Engineer: The target is a DRBM domain-containing protein from Suillineae, possibly just one domain of it: MSPANQNHYAMRLNNFFQKRYGASAHQRHQYEVTSGGPQNHLLWEGTYLIEGIKYGVGQGSNKGDAKEAAAEDTIKLLAREGVIVP

The starting design is a 92-residue minibinder: MSLSDEEVEELARRLIELGREYERNPSEELKEEIFRLMRELARADPEAGGARELLRQVEEAARKGNLSPIVLHHVVMRFVRYIREARRRRRQ

This is the structural model for those sequences.
């Protein structure tokens, strides 16, 4: 994909899980998010789990940014393991 | 309990090969050997807390029947990285 799709890491990762797991994709991976810090400066932290095992983690000023960062980190971990997420 | 750096690296390389083979041709025998090697490596190094925690998560996933061959192979690669990092910290 073109560079314009770099902000769609979560979509790329979801497509990857769908291709690998098909109908069971939702059972095979999960995404968790928490928030912390002062109420007027919340920081969100997202974590992807694959089969209950923690993978990438990311932070952002909102839930969407945290999810994209966690997805990017997950894609990087998979790449270091020899797995390419298209 | 203590393994030399050379022994650790030999076991780590075997573990990588077994993980790759398990993804290609899964069997209970290969899975059992993979877990045996991971436990041996995790036990050998007090600085390998990250590898031990990863192993705990993987064992729980296996117990629940949720552990696919693809994910075990990837986790083996990450486990080996944690082991190698712990050994580097010990040498410093």
């Amino acid at each position: 994909m073109s560079p314009a799709n770099q902000n769609h890491y979560a979509m790329r990762l979801n497509n990857f899980f769908q291709k690998r797991y098909g109908a069971s994709a939702h059972q095979r991976h999960q995404y968790e998010v928490t928030s912390g810090g002062p109420q007027n400066h919340l920081l969100w932290e997202g974590t992807y789990l694959i089969e209950g095992i923690k993978y990438g983690v990311g932070q952002g000023s909102n839930k969407g940014d945290a999810k994209e960062a966690a997805a990017e980190d997950t894609i990087k971990l998979l790449a270091r393991e020899g797995v390419i997420v298209p | 309990m203590s393994l030399s750096d050379e022994e650790v690296e030999e076991l780590a390389r075997r573990l990588i090969e077994l993980g790759r083979e398990y993804e290609r041709n899964p069997s209970e025998e290969l899975k059992e050997e993979i877990f045996r090697l991971m436990r041996e490596l995790a036990r050998a190094d007090p600085e390998a807390g990250g590898a031990r925690e990863l192993l705990r998560q993987v064992e729980e996933a296996a117990r629940k029947g949720n552990l696919s061959p693809i994910v075990l192979h990837h986790v083996v690669m990450r486990f080996v990285r944690y082991i190698r990092e712990a050994r580097r910290r010990r040498r410093q």

Where do they meet?

Analyst: The binder's third and fourth helices and the loop between them face the target's I50 to K54 stretch, a strand-and-loop surface. They also reach target R20, R28 and the region from R80 to V83. All structures and outcomes here are model predictions, plausible but untested by experiment. Each mutant is built on and compared with the best design so far, the reference.

Engineer: What does R81K do?

Analyst: It scores below the reference. Binder R81, in helix 4, packs against target R80 despite their like charges. Lysine keeps the charge but lacks the flat guanidinium group, which may matter for that packing. The mutant has no reliable pose to confirm this.

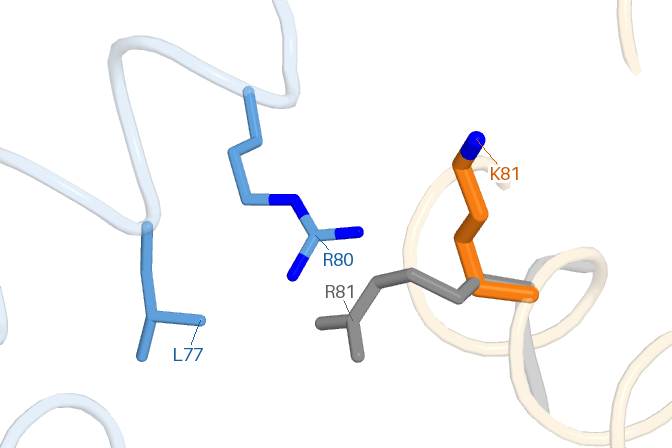
R81K overlaid on the reference pose near target L77 and R80, with the old side chain gray, the new one orange and target residues blue. Throughout, dashed lines are the polar contacts of just the one model drawn; the discussion ignores those that don't recur across predictions.

Engineer: And V75I+R78V?

Analyst: The pair is computed to be unfavorable. In helix 4, V75 rests on target I53 and R78 hydrogen-bonds to the backbone of target K54. Valine's side chain cannot make that bond, but the new pose is uncertain and either substitution could be responsible.

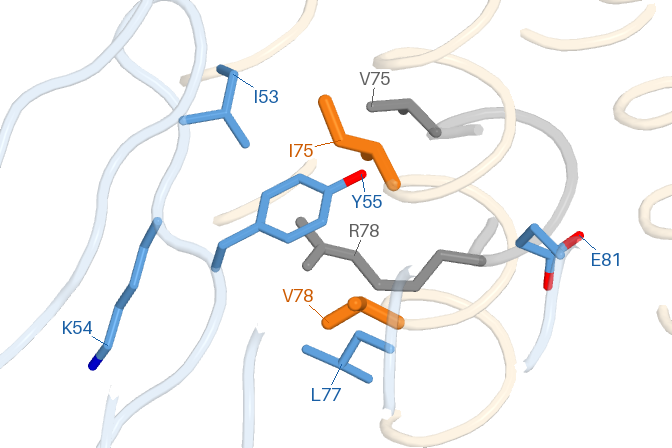
V75I+R78V with target I53, K54, Y55 and E81.

Engineer: How about G49R+H73L?

Analyst: It scores about level with the reference, which stays. Neither G49 in helix 3 nor H73 in helix 4 touches the target consistently, which may explain the indifference, though the mutant's placement is unresolved.

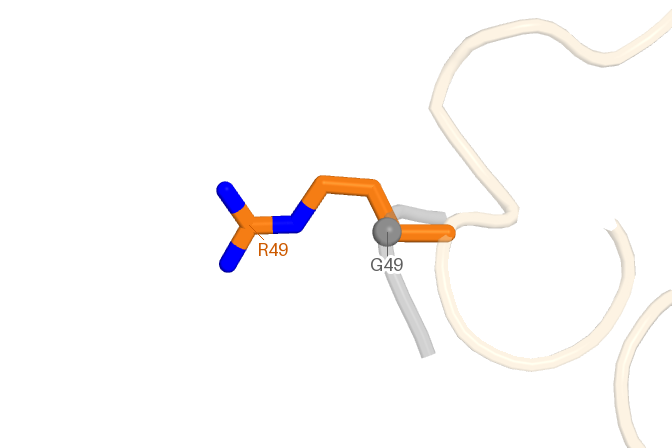
G49R, with no target residue near enough to draw.

Engineer: What happens with L54V?

Analyst: It comes out behind in the prediction. Binder L54, in helix 3, only grazes target I53. Valine is shorter and less suited to a helix, so it might weaken the binder's own packing, but no dependable pose shows that.

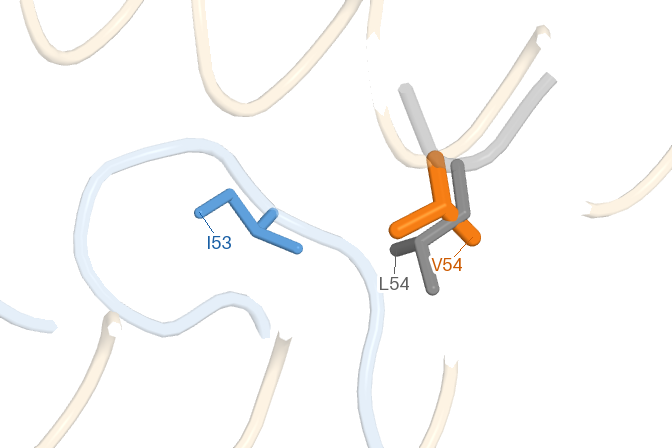
L54V beside target I53.

Engineer: And Q57I+H74Y?

Analyst: The calculation disfavors it. Q57, in helix 3, hydrogen-bonds to the target K54 backbone, which isoleucine's side chain cannot do. Tyrosine adds bulk where H74, in helix 4, meets target E81 and V83. Either could hurt, and the new arrangement is unclear.

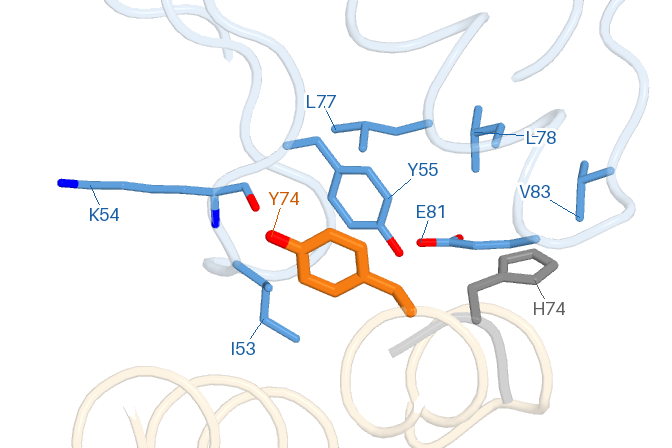
H74Y overlaid on the reference pose, with target Y55, E81 and V83 among the residues drawn.

Engineer: What about V58D+H74K?

Analyst: This mutant is predicted to bind more weakly. V58, in helix 3, brushes target I53, a poor neighbor for a charged aspartate. Lysine at 74 might seem to suit target E81, but no trustworthy pose emerges, and the two effects cannot be separated.

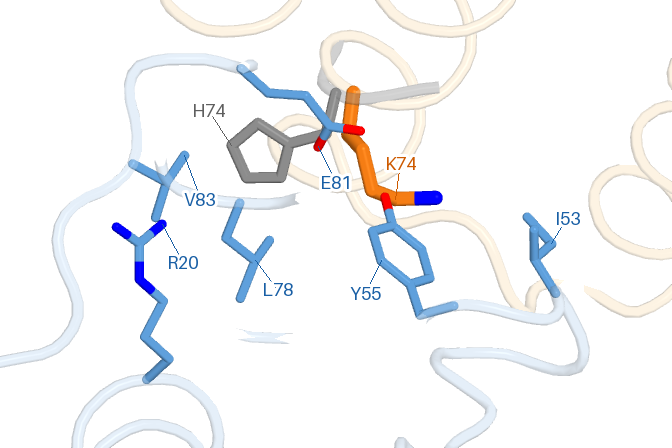
H74K overlaid on the reference pose near target Y55, E81 and V83.

Engineer: How does R78F fare?

Analyst: It scores below the reference and lacks a well-defined pose. Phenylalanine is large but has no side-chain donor for the target K54 backbone, so bulk alone apparently cannot replace arginine.

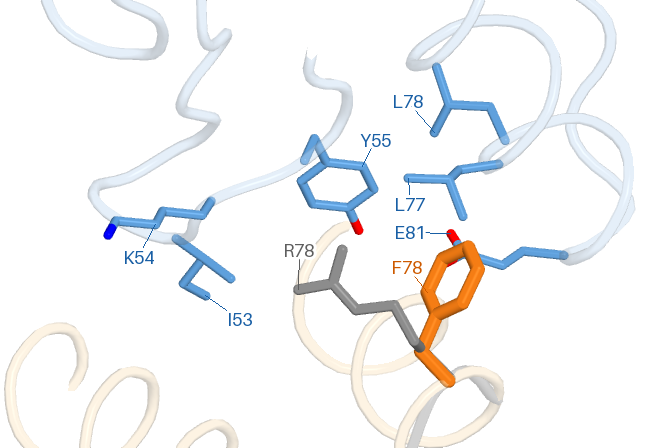
R78F overlaid on the reference pose near target K54, Y55 and E81.

Engineer: And V71K?

Analyst: It is computed to be unfavorable. V71, in helix 4, packs against target I50 and E51. Lysine could in principle pair with the glutamate, but the model cannot place this mutant reliably. A compact nonpolar group may fit better here.

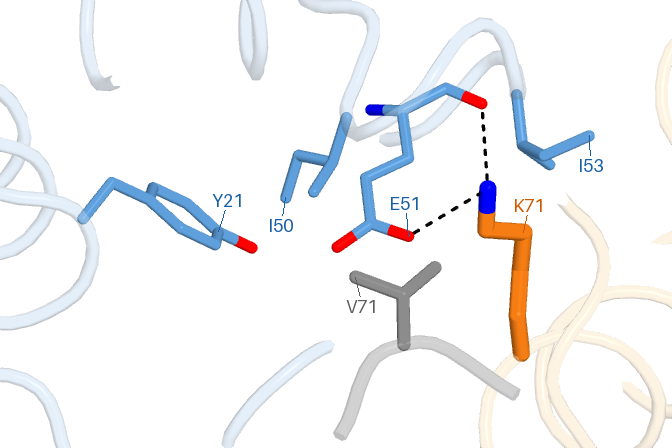
V71K with target Y21, I50, E51 and I53.

Engineer: What does R78E do?

Analyst: It comes out behind in the prediction, with an uncertain pose. Glutamate is polar, but it cannot donate arginine's hydrogen bond to the target K54 backbone, and it may repel nearby target E81.

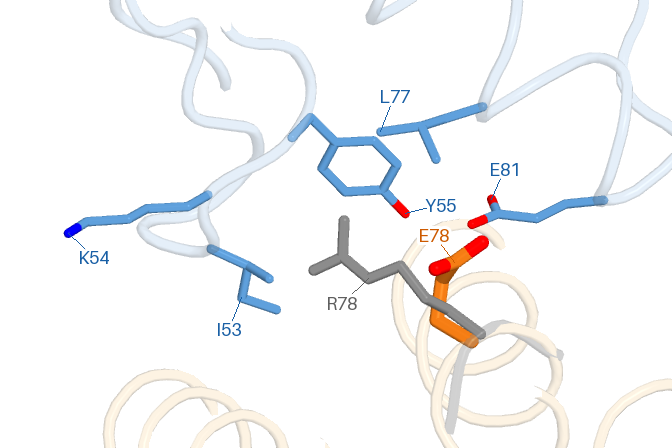
R78E overlaid on the reference pose near target K54, Y55 and E81.

Engineer: How about S68T?

Analyst: The calculation finds little difference, so serine stays. S68, in the loop before helix 4, hydrogen-bonds to target E51 through both backbone and side chain. Threonine preserves that bonding and adds packing on E51, to no evident benefit.

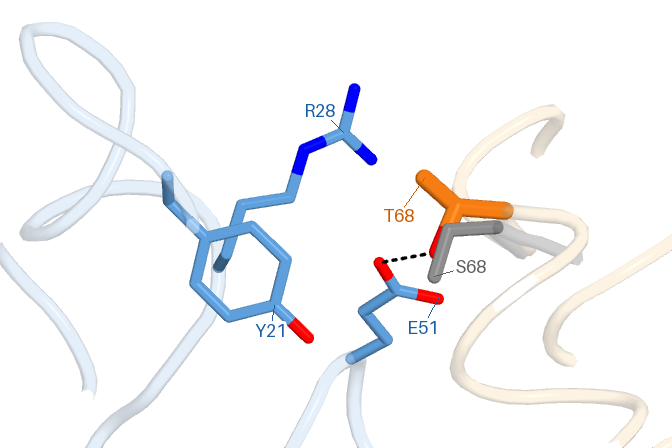
S68T with target Y21, R28 and E51.

Engineer: And H74T+M77K?

Analyst: It is predicted to bind more tightly and becomes the reference. H74 packs on target E81 and V83, while the smaller T74 sits against Y55 and E81. K77, also in helix 4, keeps methionine's packing on E81 and adds a hydrogen bond to its backbone. Binder I70 loses its packing on target R20. A closer fit around E81 may explain the gain, but neither substitution can take sole credit.

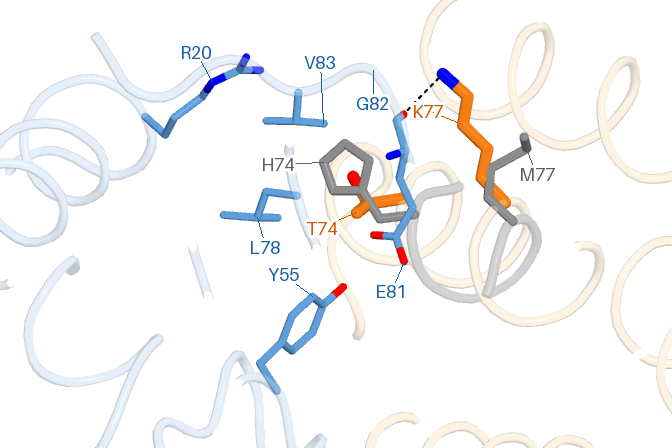
H74T+M77K with target Y55, E81 and V83.

Engineer: What about I70Q+V75N?

Analyst: This pair scores above the reference and is carried forward. V75 now packs on target I53 and Y55, and asparagine keeps the I53 contact while hydrogen-bonding to Y55. Position 70, in helix 4, only skims target R20 with either residue. The new bond is a plausible cause, though glutamine may also contribute.

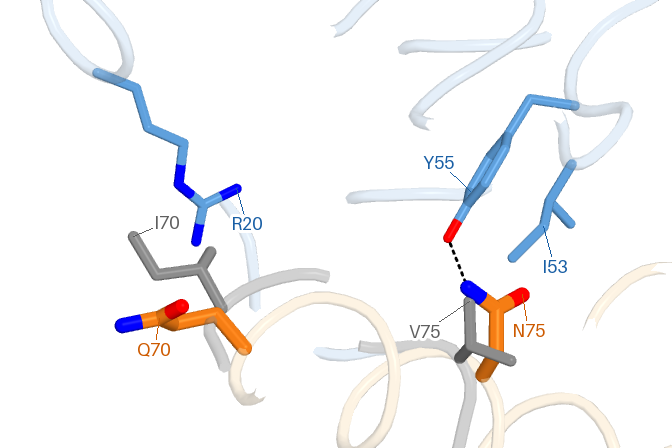
I70Q+V75N with target R20, I53 and Y55.

Engineer: How does V71Y+T74Y fare?

Analyst: It is strongly disfavored by the calculation. V71 now packs only on target E51, whereas Y71 also reaches I50 and Y55. Y74 trades threonine's contact with target E81 for one with V83. The two rings may crowd the interface, so touching more residues need not mean fitting better.

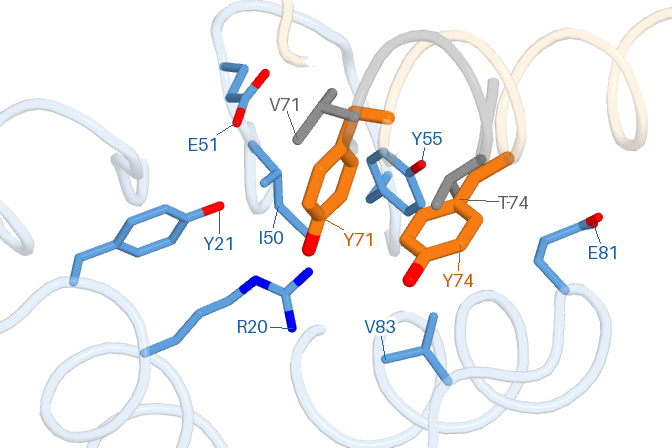
V71Y+T74Y with target I50, E51, Y55, E81 and V83.

Engineer: And R78L?

Analyst: It scores far below the reference, with no settled pose. Here R78 packs on target Y55 and E81 as well as bonding to the K54 backbone. Leucine offers only packing. Like valine, phenylalanine and glutamate, it lacks a long, positive hydrogen-bond donor, which is probably what this spot needs.

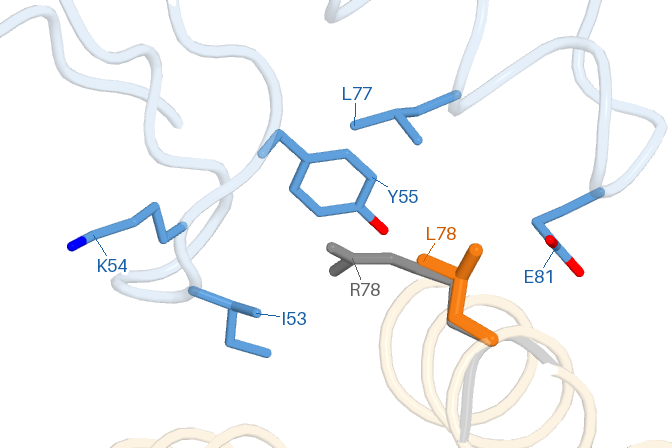
R78L overlaid on the reference pose near target K54, Y55 and E81.

Engineer: What does T74K do?

Analyst: It is predicted to bind much more weakly. T74 lies against target E81, and lysine's opposite charge yields no convincing pose. It may be too long, or too close to the binder's positive K77 and R78.

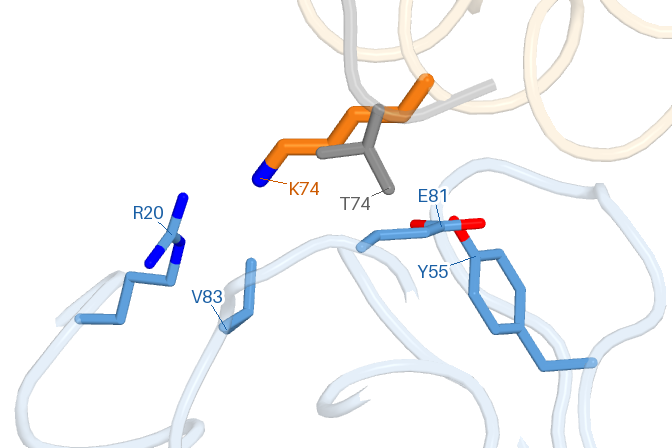
T74K with target R20, Y55, E81 and V83.

Engineer: How about D45E?

Analyst: It comes out far ahead in the prediction and becomes the reference. Position 45 lies in a binder loop, and neither residue there contacts the target steadily. Elsewhere, binder Q57 gains packing on target K54, binder R81 gains a hydrogen bond to the target R80 backbone, and binder R78 loses its packing on Y55. The effect seems indirect, and the contacts do not explain how one extra methylene causes it.

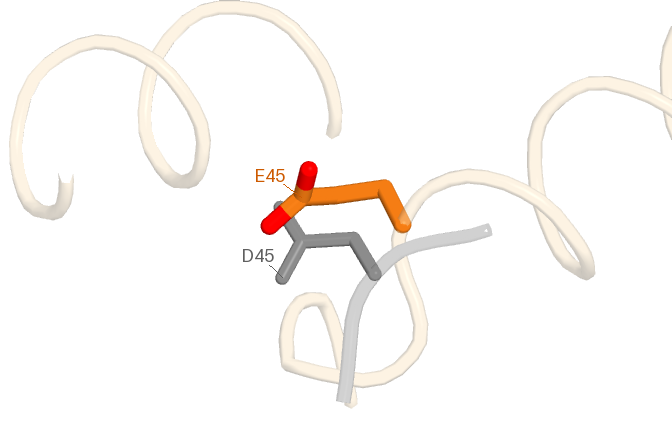
D45E, with no target residue within drawing range.

Engineer: And N66H+T74V?

Analyst: It is computed to be highly unfavorable. Loop residue N66 by now only grazes target R28 and E51, as does histidine. V74 packs on target E81 just as threonine does, and R78 regains its packing on Y55. Losing threonine's hydroxyl might matter, but so might the histidine, and the contacts leave the drop unexplained.

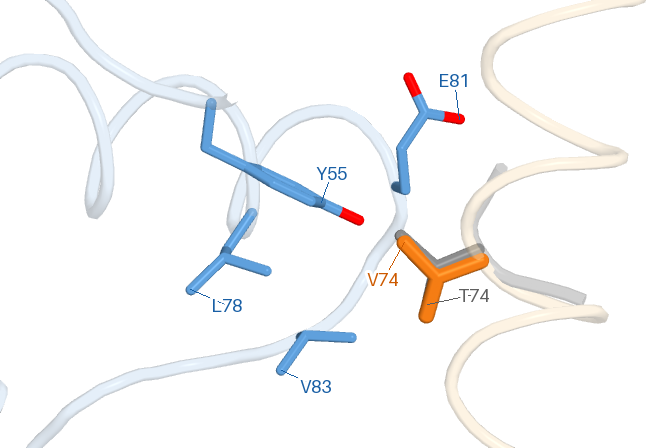
T74V with target Y55, L78, E81 and V83.

Engineer: Which design is best overall?

Analyst: The one carrying D45E+I70Q+H74T+V75N+M77K. It scores far above the start, and its interface is modelled with confidence: MSLSDEEVEELARRLIELGREYERNPSEELKEEIFRLMRELARAEPEAGGARELLRQVEEAARKGNLSPQVLHTNVKRFVRYIREARRRRRQ

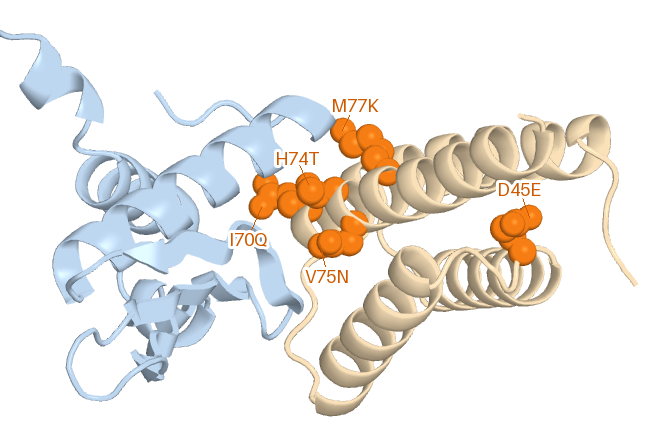
The whole final complex, with the target pale blue, the binder pale orange and side chains that differ from the start as orange spheres.

Engineer: What does this target want from a binder?

Analyst: The predictions favor nonpolar packing bordered by hydrogen bonds, many to the target's backbone. Binder V58 and A61 cover target I53, while Q57 and R78 bond to the K54 backbone. N75 touches I53 and bonds to Y55. Target E51 takes a small hydroxyl residue at binder 68, serine or threonine, and a compact valine at 71.

Around target E81, they favor threonine at 74 together with lysine at 77, which bonds to its backbone. Binder R81 forms a salt bridge with E81 and a hydrogen bond to the R80 backbone. Away from the interface, glutamate is preferred to aspartate at 45.

The calculations argue against replacing arginine at 78 or 81, shortening L54, or putting lysine at 71 or 74. Tyrosines at 71 and 74, valine at 74, isoleucine at 57 and aspartate at 58 also look best avoided, though each appears only in a paired substitution.